# Antibody Fv variants against a PepSY domain-containing protein

The target is a PepSY domain-containing protein from Rhodobacterales.

Target sequence: MRHSLKLLALALTLPAAAAFASDSAPSAETQAKIRDLLTGQGYEVRKIESEDGQYEAYAVKDGKKYEVYLNGKLEVVKVKEDD

Starting Fv, numbered sequentially along each chain: VH: EVQLVESGGGLVQPGGSLRLSCAASGFTITDYRMNWVRQAPGKGLEWVGEIKLGLDPVTTHYAESVKGRFTISRDDSKNSLYLQMNSLKTEDTAVYYCARKGRRGGSGGSDEEKAAPWGQGTTVTVSS VL: DIVMTQTPLSLSVTPGQPASISCKSSQSVEGYFGELDLNWVLQKPGQSPQRLIYEASNRDSGVPDRFSGSGSGTDFTLKISRVEAEDVGVYYCMQDFNHWTFGQGTKLEIK

Predicted structure:
């Protein structure tokens, strides 16, 4: 089901990294993958958002608040302490 | 001390383009979320857009009124933020400010890290 | 968009008297860590905006203690215990939970 018509079959129509105008929740599958990764690194995840095919997790680790940024391959690319 | 200085404003005809600059000092611009805000003559403050930290490509968001016409970017080596404005309209006439989102208060962080400085503004006039 | 509604839109105050400005948000501005992402910003005549209060109740460095912010849920208040001539300007409430939105502004004048 593509979002209008062409359905979306070939590599030419890859939906990867599609730009979104505002924050939105990733799919349940993607959220589960990110939670598993970050929990394995000691984080307690409070919220995950997606944007432009990339991800931002709001998480707590060792009593401190973090924003954890992931690319479209679900690799952590930056961590910012908020507290 | 943290500082933001905008430049590049001026008079331009409708349909024209203009590039605004915002030079940051006293902090590393890539460590903070940065915003553009504008104020039309005699009006209140209106958010234009933001650039987030941390990613390549970086994430930007825009107000609906400018989406597709304005582009925010930054140059990490010059510690500077930019606003490229294309297809300008008379409604875009305003003073344009850059502003930093401060870090959260909590029990930690210095006063500087929590600060939310604004630049002095640069004026854009779009008129025939 | 989160709509921010200020009242009143203008105040004329005798020096030394208190002032109070109300701000209501159309939805919660509570961040994902529990902070209130509500700010008060002052624009003095001929100057750029400057933040006075962040996270609803914290004064920025250098802001006199006659300024105080309070609120919860969607209802927020800025109070000035004794207005001085230097306090004139336009006061905006602003949320930064997501893309920033501002109230209409409250113009404070000395009468």
């Amino acid at each position: 089901m593509r979002h209008s018509l062409k359905l979306l079959a070939l590599a030419l129509t890859l939906p990867a990294a599609a730009a979104f105008a505002s924050d939105s929740a990733p799919s349940a599958e993607t959220q589960a993958k990110i939670r598993d990764l970050l929990t394995g690194q000691g984080y307690e995840v409070r919220k995950i958002e997606s944007e432009d095919g990339q991800y931002e997790a709001y998480a707590v680790k060792d009593g401190k608040k973090y924003e954890v940024y992931l690319n479209g391959k679900l690799e952590v690319v930056k961590v910012k302490e908020d507290d | 001390e943290v500082q933001l200085v905008e430049s590049g404003g001026g008079l331009v005809q409708p349909g024209g383009s203009l590039r605004l600059s915002c030079a940051a000092s006293g902090f590393t611009i890539t460590d903070y979320r940065m915003n553009w805000v504008r104020q039309a003559p005699g009006k209140g403050l209106e958010w234009v857009g933001e650039i987030k930290l941390g990613l390549d490509p970086v994430t930007t968001h825009y107000a609906e009124s400018v989406k597709g016409r304005f582009t925010i970017s930054r140059d990490d080596s010059k510690n500077s933020l930019y606003l490229q404005m294309n297809s300008l309209k008379t409604e875009d006439t305003a003073v344009y400010y850059c502003a930093r989102k401060g870090r959260r208060g909590g029990s930690g962080g210095s006063d500087e890290e929590k600060a939310a400085p604004w630049g002095q503004g640069t004026t854009v006039t779009v008129s025939s | 968009d989160i709509v921010m509604t200020q009242t009143p839109l203008s105040l004329s105050v005798t020096p030394g008297q208190p002032a109070s400005i109300s701000c209501k948000s159309s939805q919660s501005v509570e961040g994902y860590f529990g902070e209130l992402d509500l700010n008060w910003v002052l624009q003095k005549p001929g100057q750029s905006p400057q933040r006075l209060i962040y996270e609803a109740s914290n004064r920025d460095s250098g802001v006199p203690d006659r300024f105080s912010g309070s609120g919860s849920g969607t209802d927020f208040t800025l109070k000035i215990s004794r207005v001085e001539a230097e306090d004139v300007g336009v006061y905006y409430c602003m949320q930064d939970f997501n893309h920033w939105t501002f109230g209409q502004g409250t113009k404070l004048e000395i009468k």

All structures and binding outcomes here are predictions from a modeled interface, not measurements.

## Trial 1

The mutations are heavy-chain K to R at position 52 and G to P at position 106, plus light-chain F to Y at position 33. K52 forms salt bridges with target E51 and E56, G106 grazes target D83, and F33 rests against target Y58, A59, V60 and K65.

The variant is strongly disfavored by the calculation. No reliable bound structure emerges, and no single mutation can be blamed.

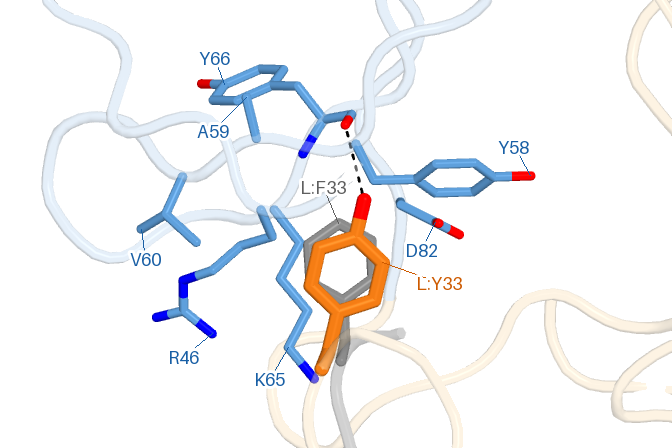
Light-chain F to Y at position 33 near target Y58, V60 and K65, with the old side chain gray, the new one orange and target residues blue. Dashes in these pictures mark polar contacts in a single prediction; a bond that most other predictions lack is treated as absent in the text.

## Trial 2

The heavy chain takes K to L at position 52, D to Y at position 56 and R to K at position 104. K52 pairs with target E51 and E56, D56 brushes target Q54, and R104 forms salt bridges with target E67 and D82.

The calculation strongly disfavors this set and cannot place it confidently. Leucine cannot pair with the target's glutamates, which may be part of the cause.

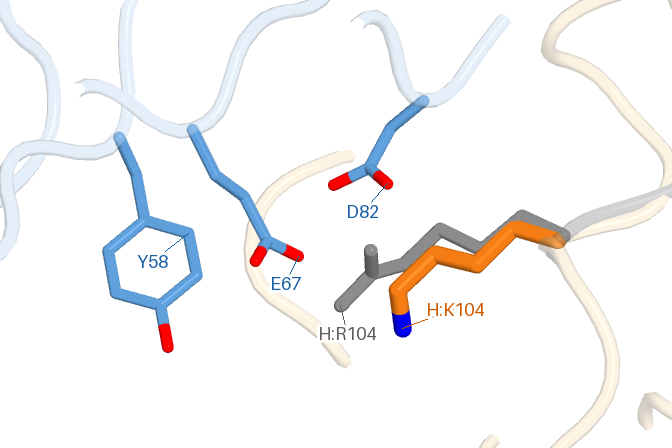
Heavy-chain R to K at position 104, overlaid on the earlier pose near target Y58, E67 and D82.

## Trial 3

The mutation is light-chain N to K at position 98, in CDR-L3. N98 has no steady contact with the target.

This change is favored by the calculation and enters the working design. K98 forms a salt bridge with target E49, and heavy-chain T59 gains a hydrogen bond to target Q54. Lysine's length and positive charge probably let an idle position engage the acid.

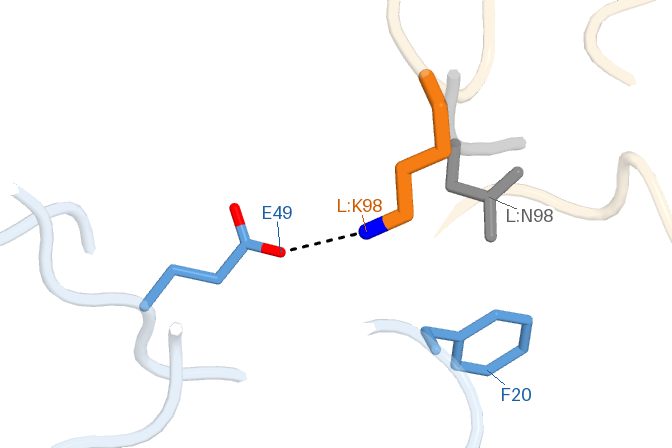
Light-chain N to K at position 98, with target F20 and E49.

## Trial 4

Heavy-chain Y to F at position 32 and G to Y at position 108 accompany light-chain Y to T at position 32. Heavy-chain Y32 has no steady target contact, and G108 skims target D83. Light-chain Y32 lies against target K47, E49 and Y58 and hydrogen-bonds to E49.

The combination is heavily disfavored and yields no dependable pose. Losing the light-chain ring is a plausible cause, though it is not isolated here.

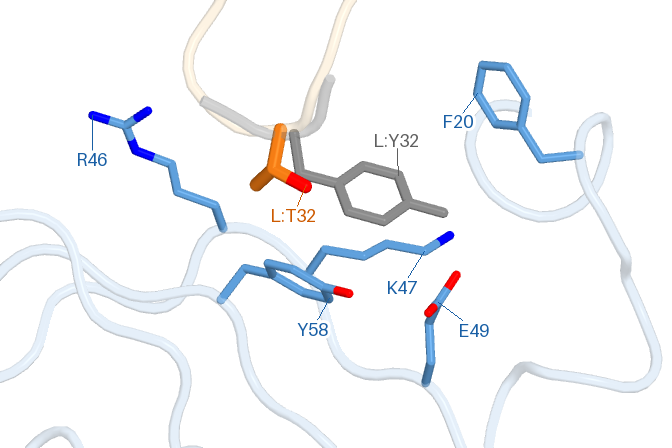
Light-chain Y to T at position 32, overlaid on the earlier pose near target K47, E49 and Y58.

## Trial 5

Heavy-chain R to K at position 103 alters CDR-H3. R103 leans on target K80 and hydrogen-bonds to the backbone of target E81.

The calculation favors lysine, which is carried forward. K103 keeps those contacts and also meets target D82, although heavy-chain T59 loses its bond to target Q54 and heavy-chain H61 leaves target E51. Since the charge is unchanged, the gain may reflect a better fit beside the target's acidic tail.

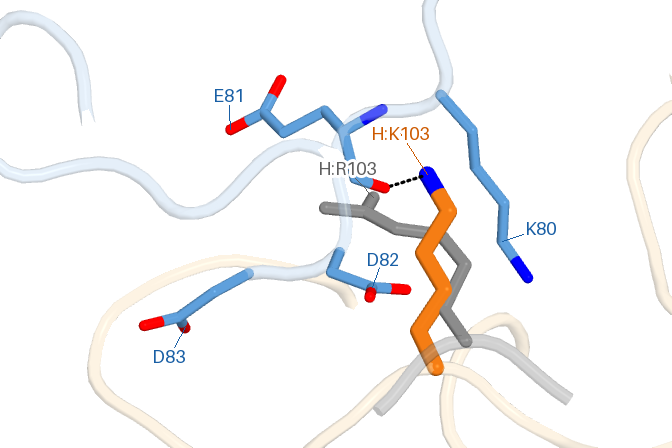
Heavy-chain R to K at position 103, with target K80, E81, D82 and D83.

## Trial 6

The mutation is light-chain F to L at position 33, in CDR-L1. F33 sits against target R46, Y58, A59, V60 and K65.

Leucine is disfavored by a wide margin, and the complex cannot be modeled reliably. Hydrophobicity alone appears insufficient, and this patch probably needs a broad, flat ring.

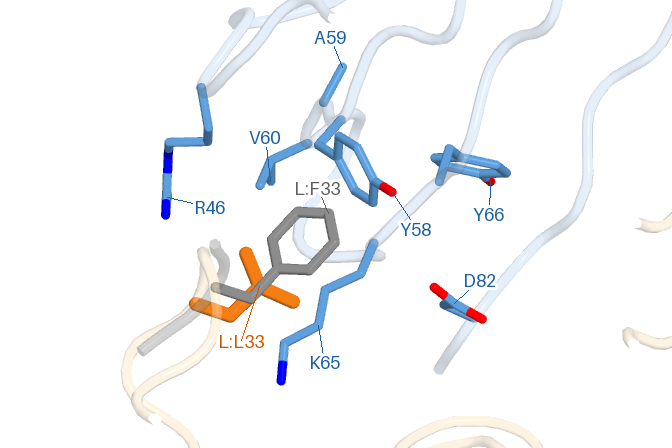
Light-chain F to L at position 33, overlaid on the earlier pose near target R46, Y58, V60 and K65.

## Trial 7

The heavy chain takes T to E at position 30, K to E at position 101 and R to H at position 104. T30 has a backbone hydrogen bond to target K78, and K101 has no steady target partner. R104 forms salt bridges with target E67 and D82 and a backbone hydrogen bond with D82.

Favored by the calculation, this variant becomes the working design. E101 forms a salt bridge with target K80, while E30 and H104 only brush target K78 and D82, respectively. The charge reversal near K80 may outweigh the lost bonds, but this trial cannot separate the mutations.

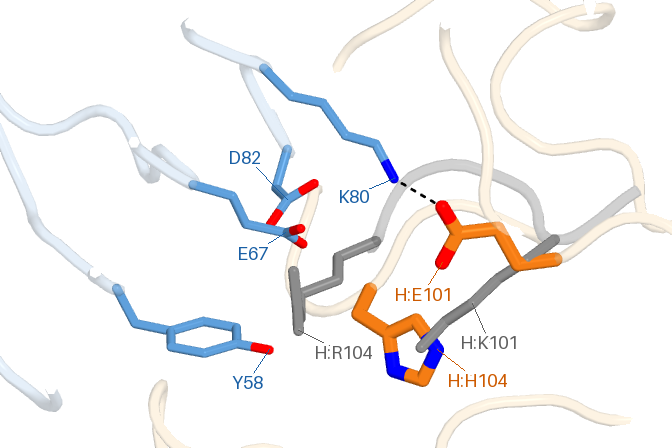
Heavy-chain R to H at position 104 and K to E at position 101, with target Y58, E67, K80 and D82.

## Trial 8

Heavy-chain K to R at position 103 joins light-chain Y to S at position 32 and F to W at position 33. K103 contacts target D82, Y32 covers target K47, E49 and Y58, and F33 occupies the target patch around V60.

The calculation strongly disfavors the result. W33 keeps the patch and hydrogen-bonds to target D82, which R103 hardly reaches. S32 retains only target Y58. Light-chain K98 loses its bridge to target E49, and heavy-chain R33 its bond to target Y58. The thinner contact around E49 may explain part of the drop.

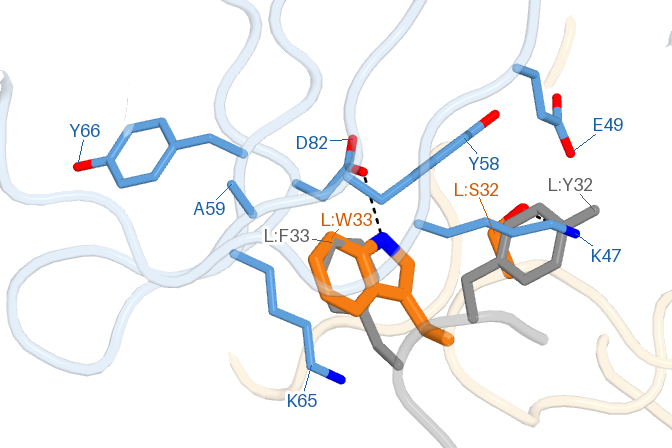
Light-chain F to W at position 33 and Y to S at position 32, with target K47, E49, Y58, K65 and D82.

## Trial 9

The heavy-chain mutations are L to Y at position 53, E to R at position 101 and K to R at position 103. L53 nestles against target Y69, K78 and K80, E101 pairs with K80, and K103 contacts target D82.

This set is disfavored by the calculation. Y53 gains a hydrogen bond to target E67 but leaves K78, which also loses its salt bridge with heavy-chain D31. R101 has no steady partner, and R103 sits near target K80, so charge repulsion probably contributes.

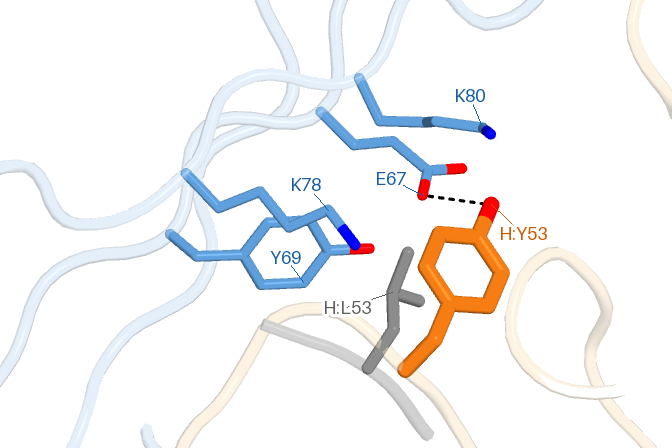
Heavy-chain L to Y at position 53, with target E67, Y69, K78 and K80.

## Trial 10

The heavy chain takes L to Q at position 55, H to K at position 104 and G to E at position 105. L55 lies on target Q54 and Y69, H104 grazes target D82, and the G105 backbone hydrogen-bonds to target K65.

Together they are strongly disfavored. K104 settles against D82, but Q55 keeps only Y69, and E105 trades the K65 bond for glancing contact with target D82 and D83. Reduced packing and an acid placed beside acids may both hurt.

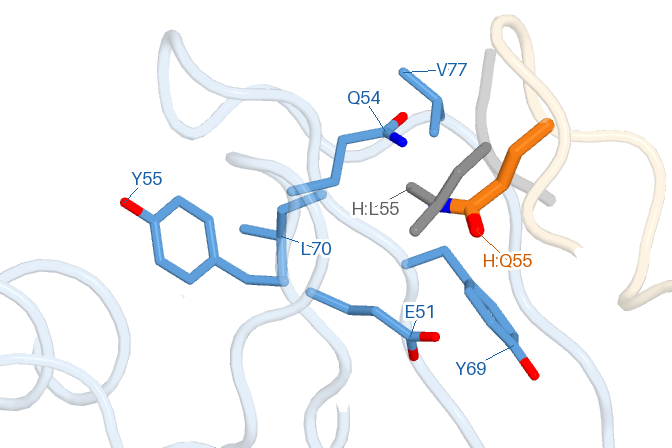
Heavy-chain L to Q at position 55, with target Q54, Y69 and V77.

## Trial 11

Heavy-chain E to R at position 101 is tested alone. E101 forms a salt bridge with target K80.

The calculation disfavors the swap. R101 makes no steady target contact, which supports the inference that the glutamate's pairing with K80 contributes to predicted binding.

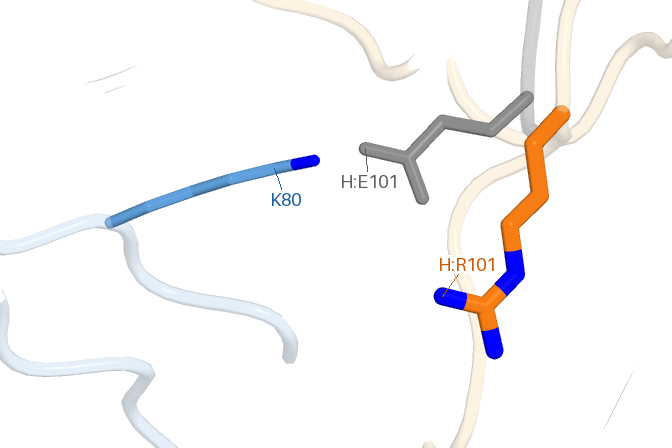
Heavy-chain E to R at position 101, with target K80.

## Trial 12

The mutation is light-chain F to S at position 33. F33 contacts target R46, Y58, A59, V60 and K65.

Serine is sharply disfavored, leaving no trustworthy pose. A small polar side chain probably cannot cover the surface that the ring buries.

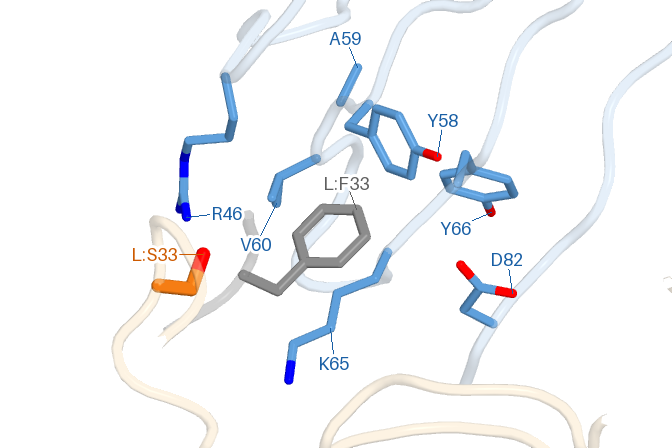
Light-chain F to S at position 33, overlaid on the earlier pose near target R46, Y58, V60 and K65.

## Trial 13

The heavy chain takes G to D at position 54, E to D at position 101 and G to H at position 106. G54 skims target Y69, V77 and K78, E101 pairs with target K80, and G106 brushes target D82 and D83.

The calculation disfavors this variant by a large margin. D54 and H106 make only faint contacts, and D101 loses the salt bridge, perhaps because aspartate is too short. Heavy-chain L53 also leaves target K78, and heavy-chain R33 loses its bond to target Y58, so the cause may be shared.

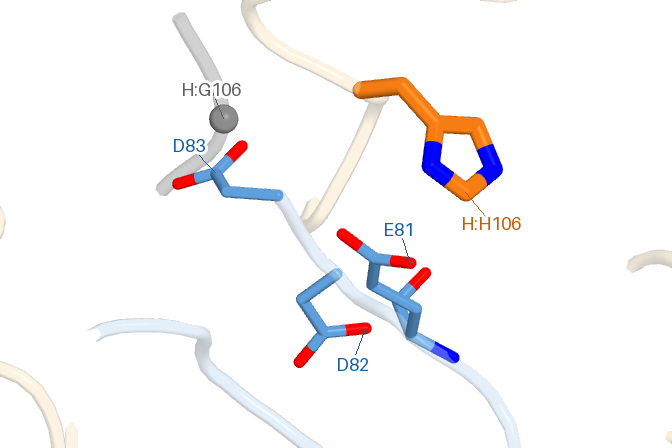
Heavy-chain G to H at position 106 near target E81, D82 and D83, with the earlier binder overlaid on the new pose.

## Trial 14

The heavy-chain mutations are L to S at position 53, K to R at position 103 and H to R at position 104. L53 rests on target Y69, K78 and K80, while K103 contacts target D82 and H104 grazes it.

The variant is heavily disfavored by the calculation. The pose shifts, and the new residues scarcely reach the target. Heavy-chain D31 and R33 lose their salt bridges to target K78 and E67, respectively. Removing leucine's bulk may unseat these neighbors.

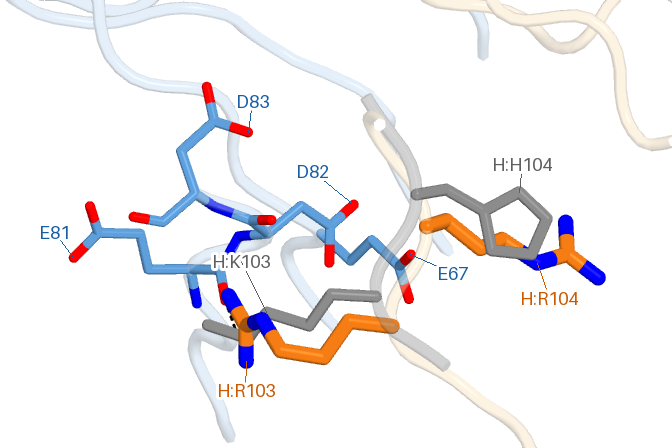
Heavy-chain K to R at position 103 and H to R at position 104, with target E67, E81, D82 and D83.

## Trial 15

Heavy-chain G to Y at position 54 and G to D at position 105 accompany light-chain F to Y at position 33. G54 lightly touches target Y69, V77 and K78, the G105 backbone bonds to target K65, and F33 covers the target patch around V60.

The calculation strongly disfavors the set and finds no reliable binding geometry. Crowding at the glycine sites or an added hydroxyl on the ring could be responsible, but there are no contacts to judge by.

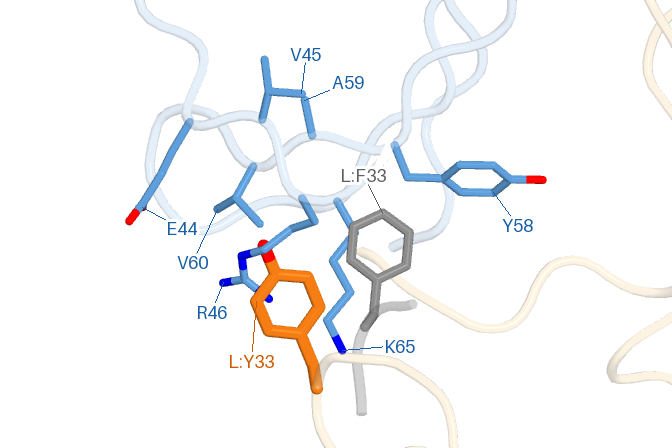
Light-chain F to Y at position 33, overlaid on the earlier pose near target R46, Y58, V60 and K65.

## Trial 16

The mutation is light-chain Y to K at position 32. Y32 lies across target K47, E49 and Y58 and hydrogen-bonds to E49.

Lysine is strongly disfavored. K32 keeps Y58 and forms a salt bridge with E49, but light-chain K98 loses its own bridge to that acid. The K47 contact and the bond from heavy-chain G105 to target K65 also disappear. The new bridge seems merely to replace an existing one, at the cost of the ring's packing.

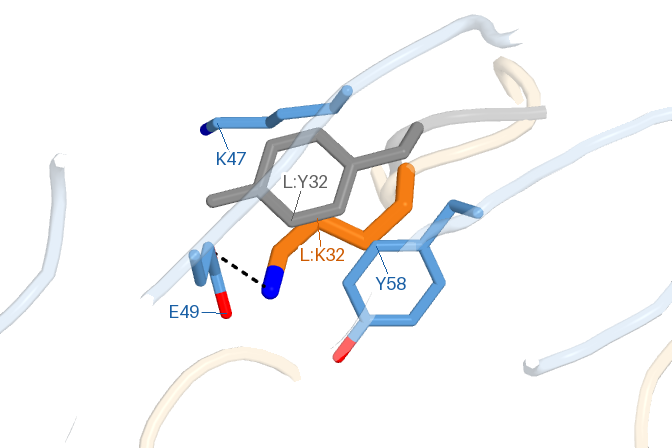
Light-chain Y to K at position 32, with target K47, E49 and Y58.

## Trial 17

The mutation is heavy-chain H to Y at position 104. H104 has only glancing contact with target D82.

The calculation is essentially indifferent, and the working design keeps histidine. Y104 lies more fully against D82, while heavy-chain G105 loses its bond to target K65. The gain and loss may cancel.

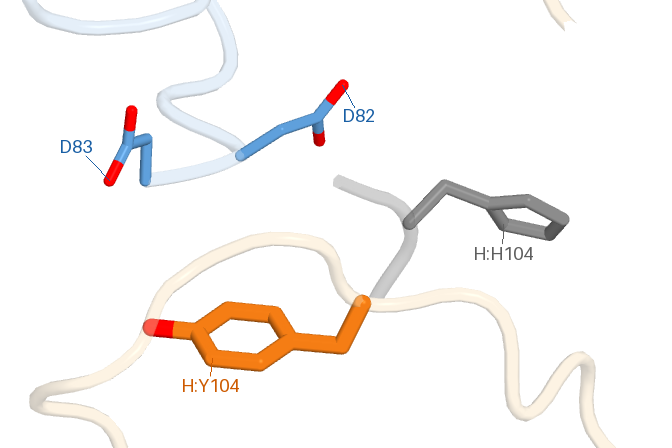
Heavy-chain H to Y at position 104, with target D82 and D83.

## What the predictions favor

The best design comes from trial 7. It is strongly favored over the start and has a confidently predicted interface. It carries light-chain N to K at position 98, with heavy-chain T to E at position 30, K to E at position 101, R to K at position 103 and R to H at position 104.

Final Fv: VH: EVQLVESGGGLVQPGGSLRLSCAASGFTIEDYRMNWVRQAPGKGLEWVGEIKLGLDPVTTHYAESVKGRFTISRDDSKNSLYLQMNSLKTEDTAVYYCAREGKHGGSGGSDEEKAAPWGQGTTVTVSS VL: DIVMTQTPLSLSVTPGQPASISCKSSQSVEGYFGELDLNWVLQKPGQSPQRLIYEASNRDSGVPDRFSGSGSGTDFTLKISRVEAEDVGVYYCMQDFKHWTFGQGTKLEIK

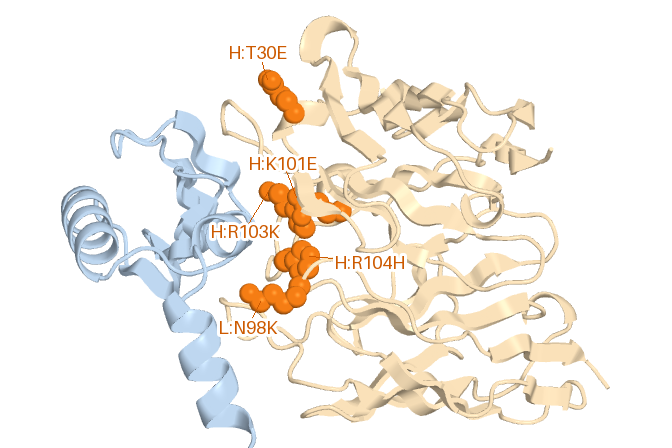
The final complex, with the target pale blue, the binder pale orange and side chains that differ from the start as orange spheres.

On the light chain, the predictions favor aromatic rings around target Y58: tyrosine at position 32 and phenylalanine at position 33. Lysine at position 98 supports them, pairing with target E49 and, in the final model, D23.

On the heavy chain, they favor matching local charge. D31 and E101 meet target K78 and K80, R33 pairs with target E56 and E67, K52 shares E56, and K103 lies against target D82. Leucines at positions 53 and 55 cover target Y69, while the backbones of P57 and G105 bond to target Q54 and K65. Position 104 accepts histidine or tyrosine.

The clearest things to avoid are non-aromatic replacements at light-chain positions 32 and 33 and a positive charge at heavy-chain position 101. Variants that enlarge light-chain F33 or replace heavy-chain K52, the leucines or the loop glycines are also disfavored, but that evidence comes only from combined mutations. Overall, the predictions favor adding salt bridges from unused positions while keeping the aromatic packing intact.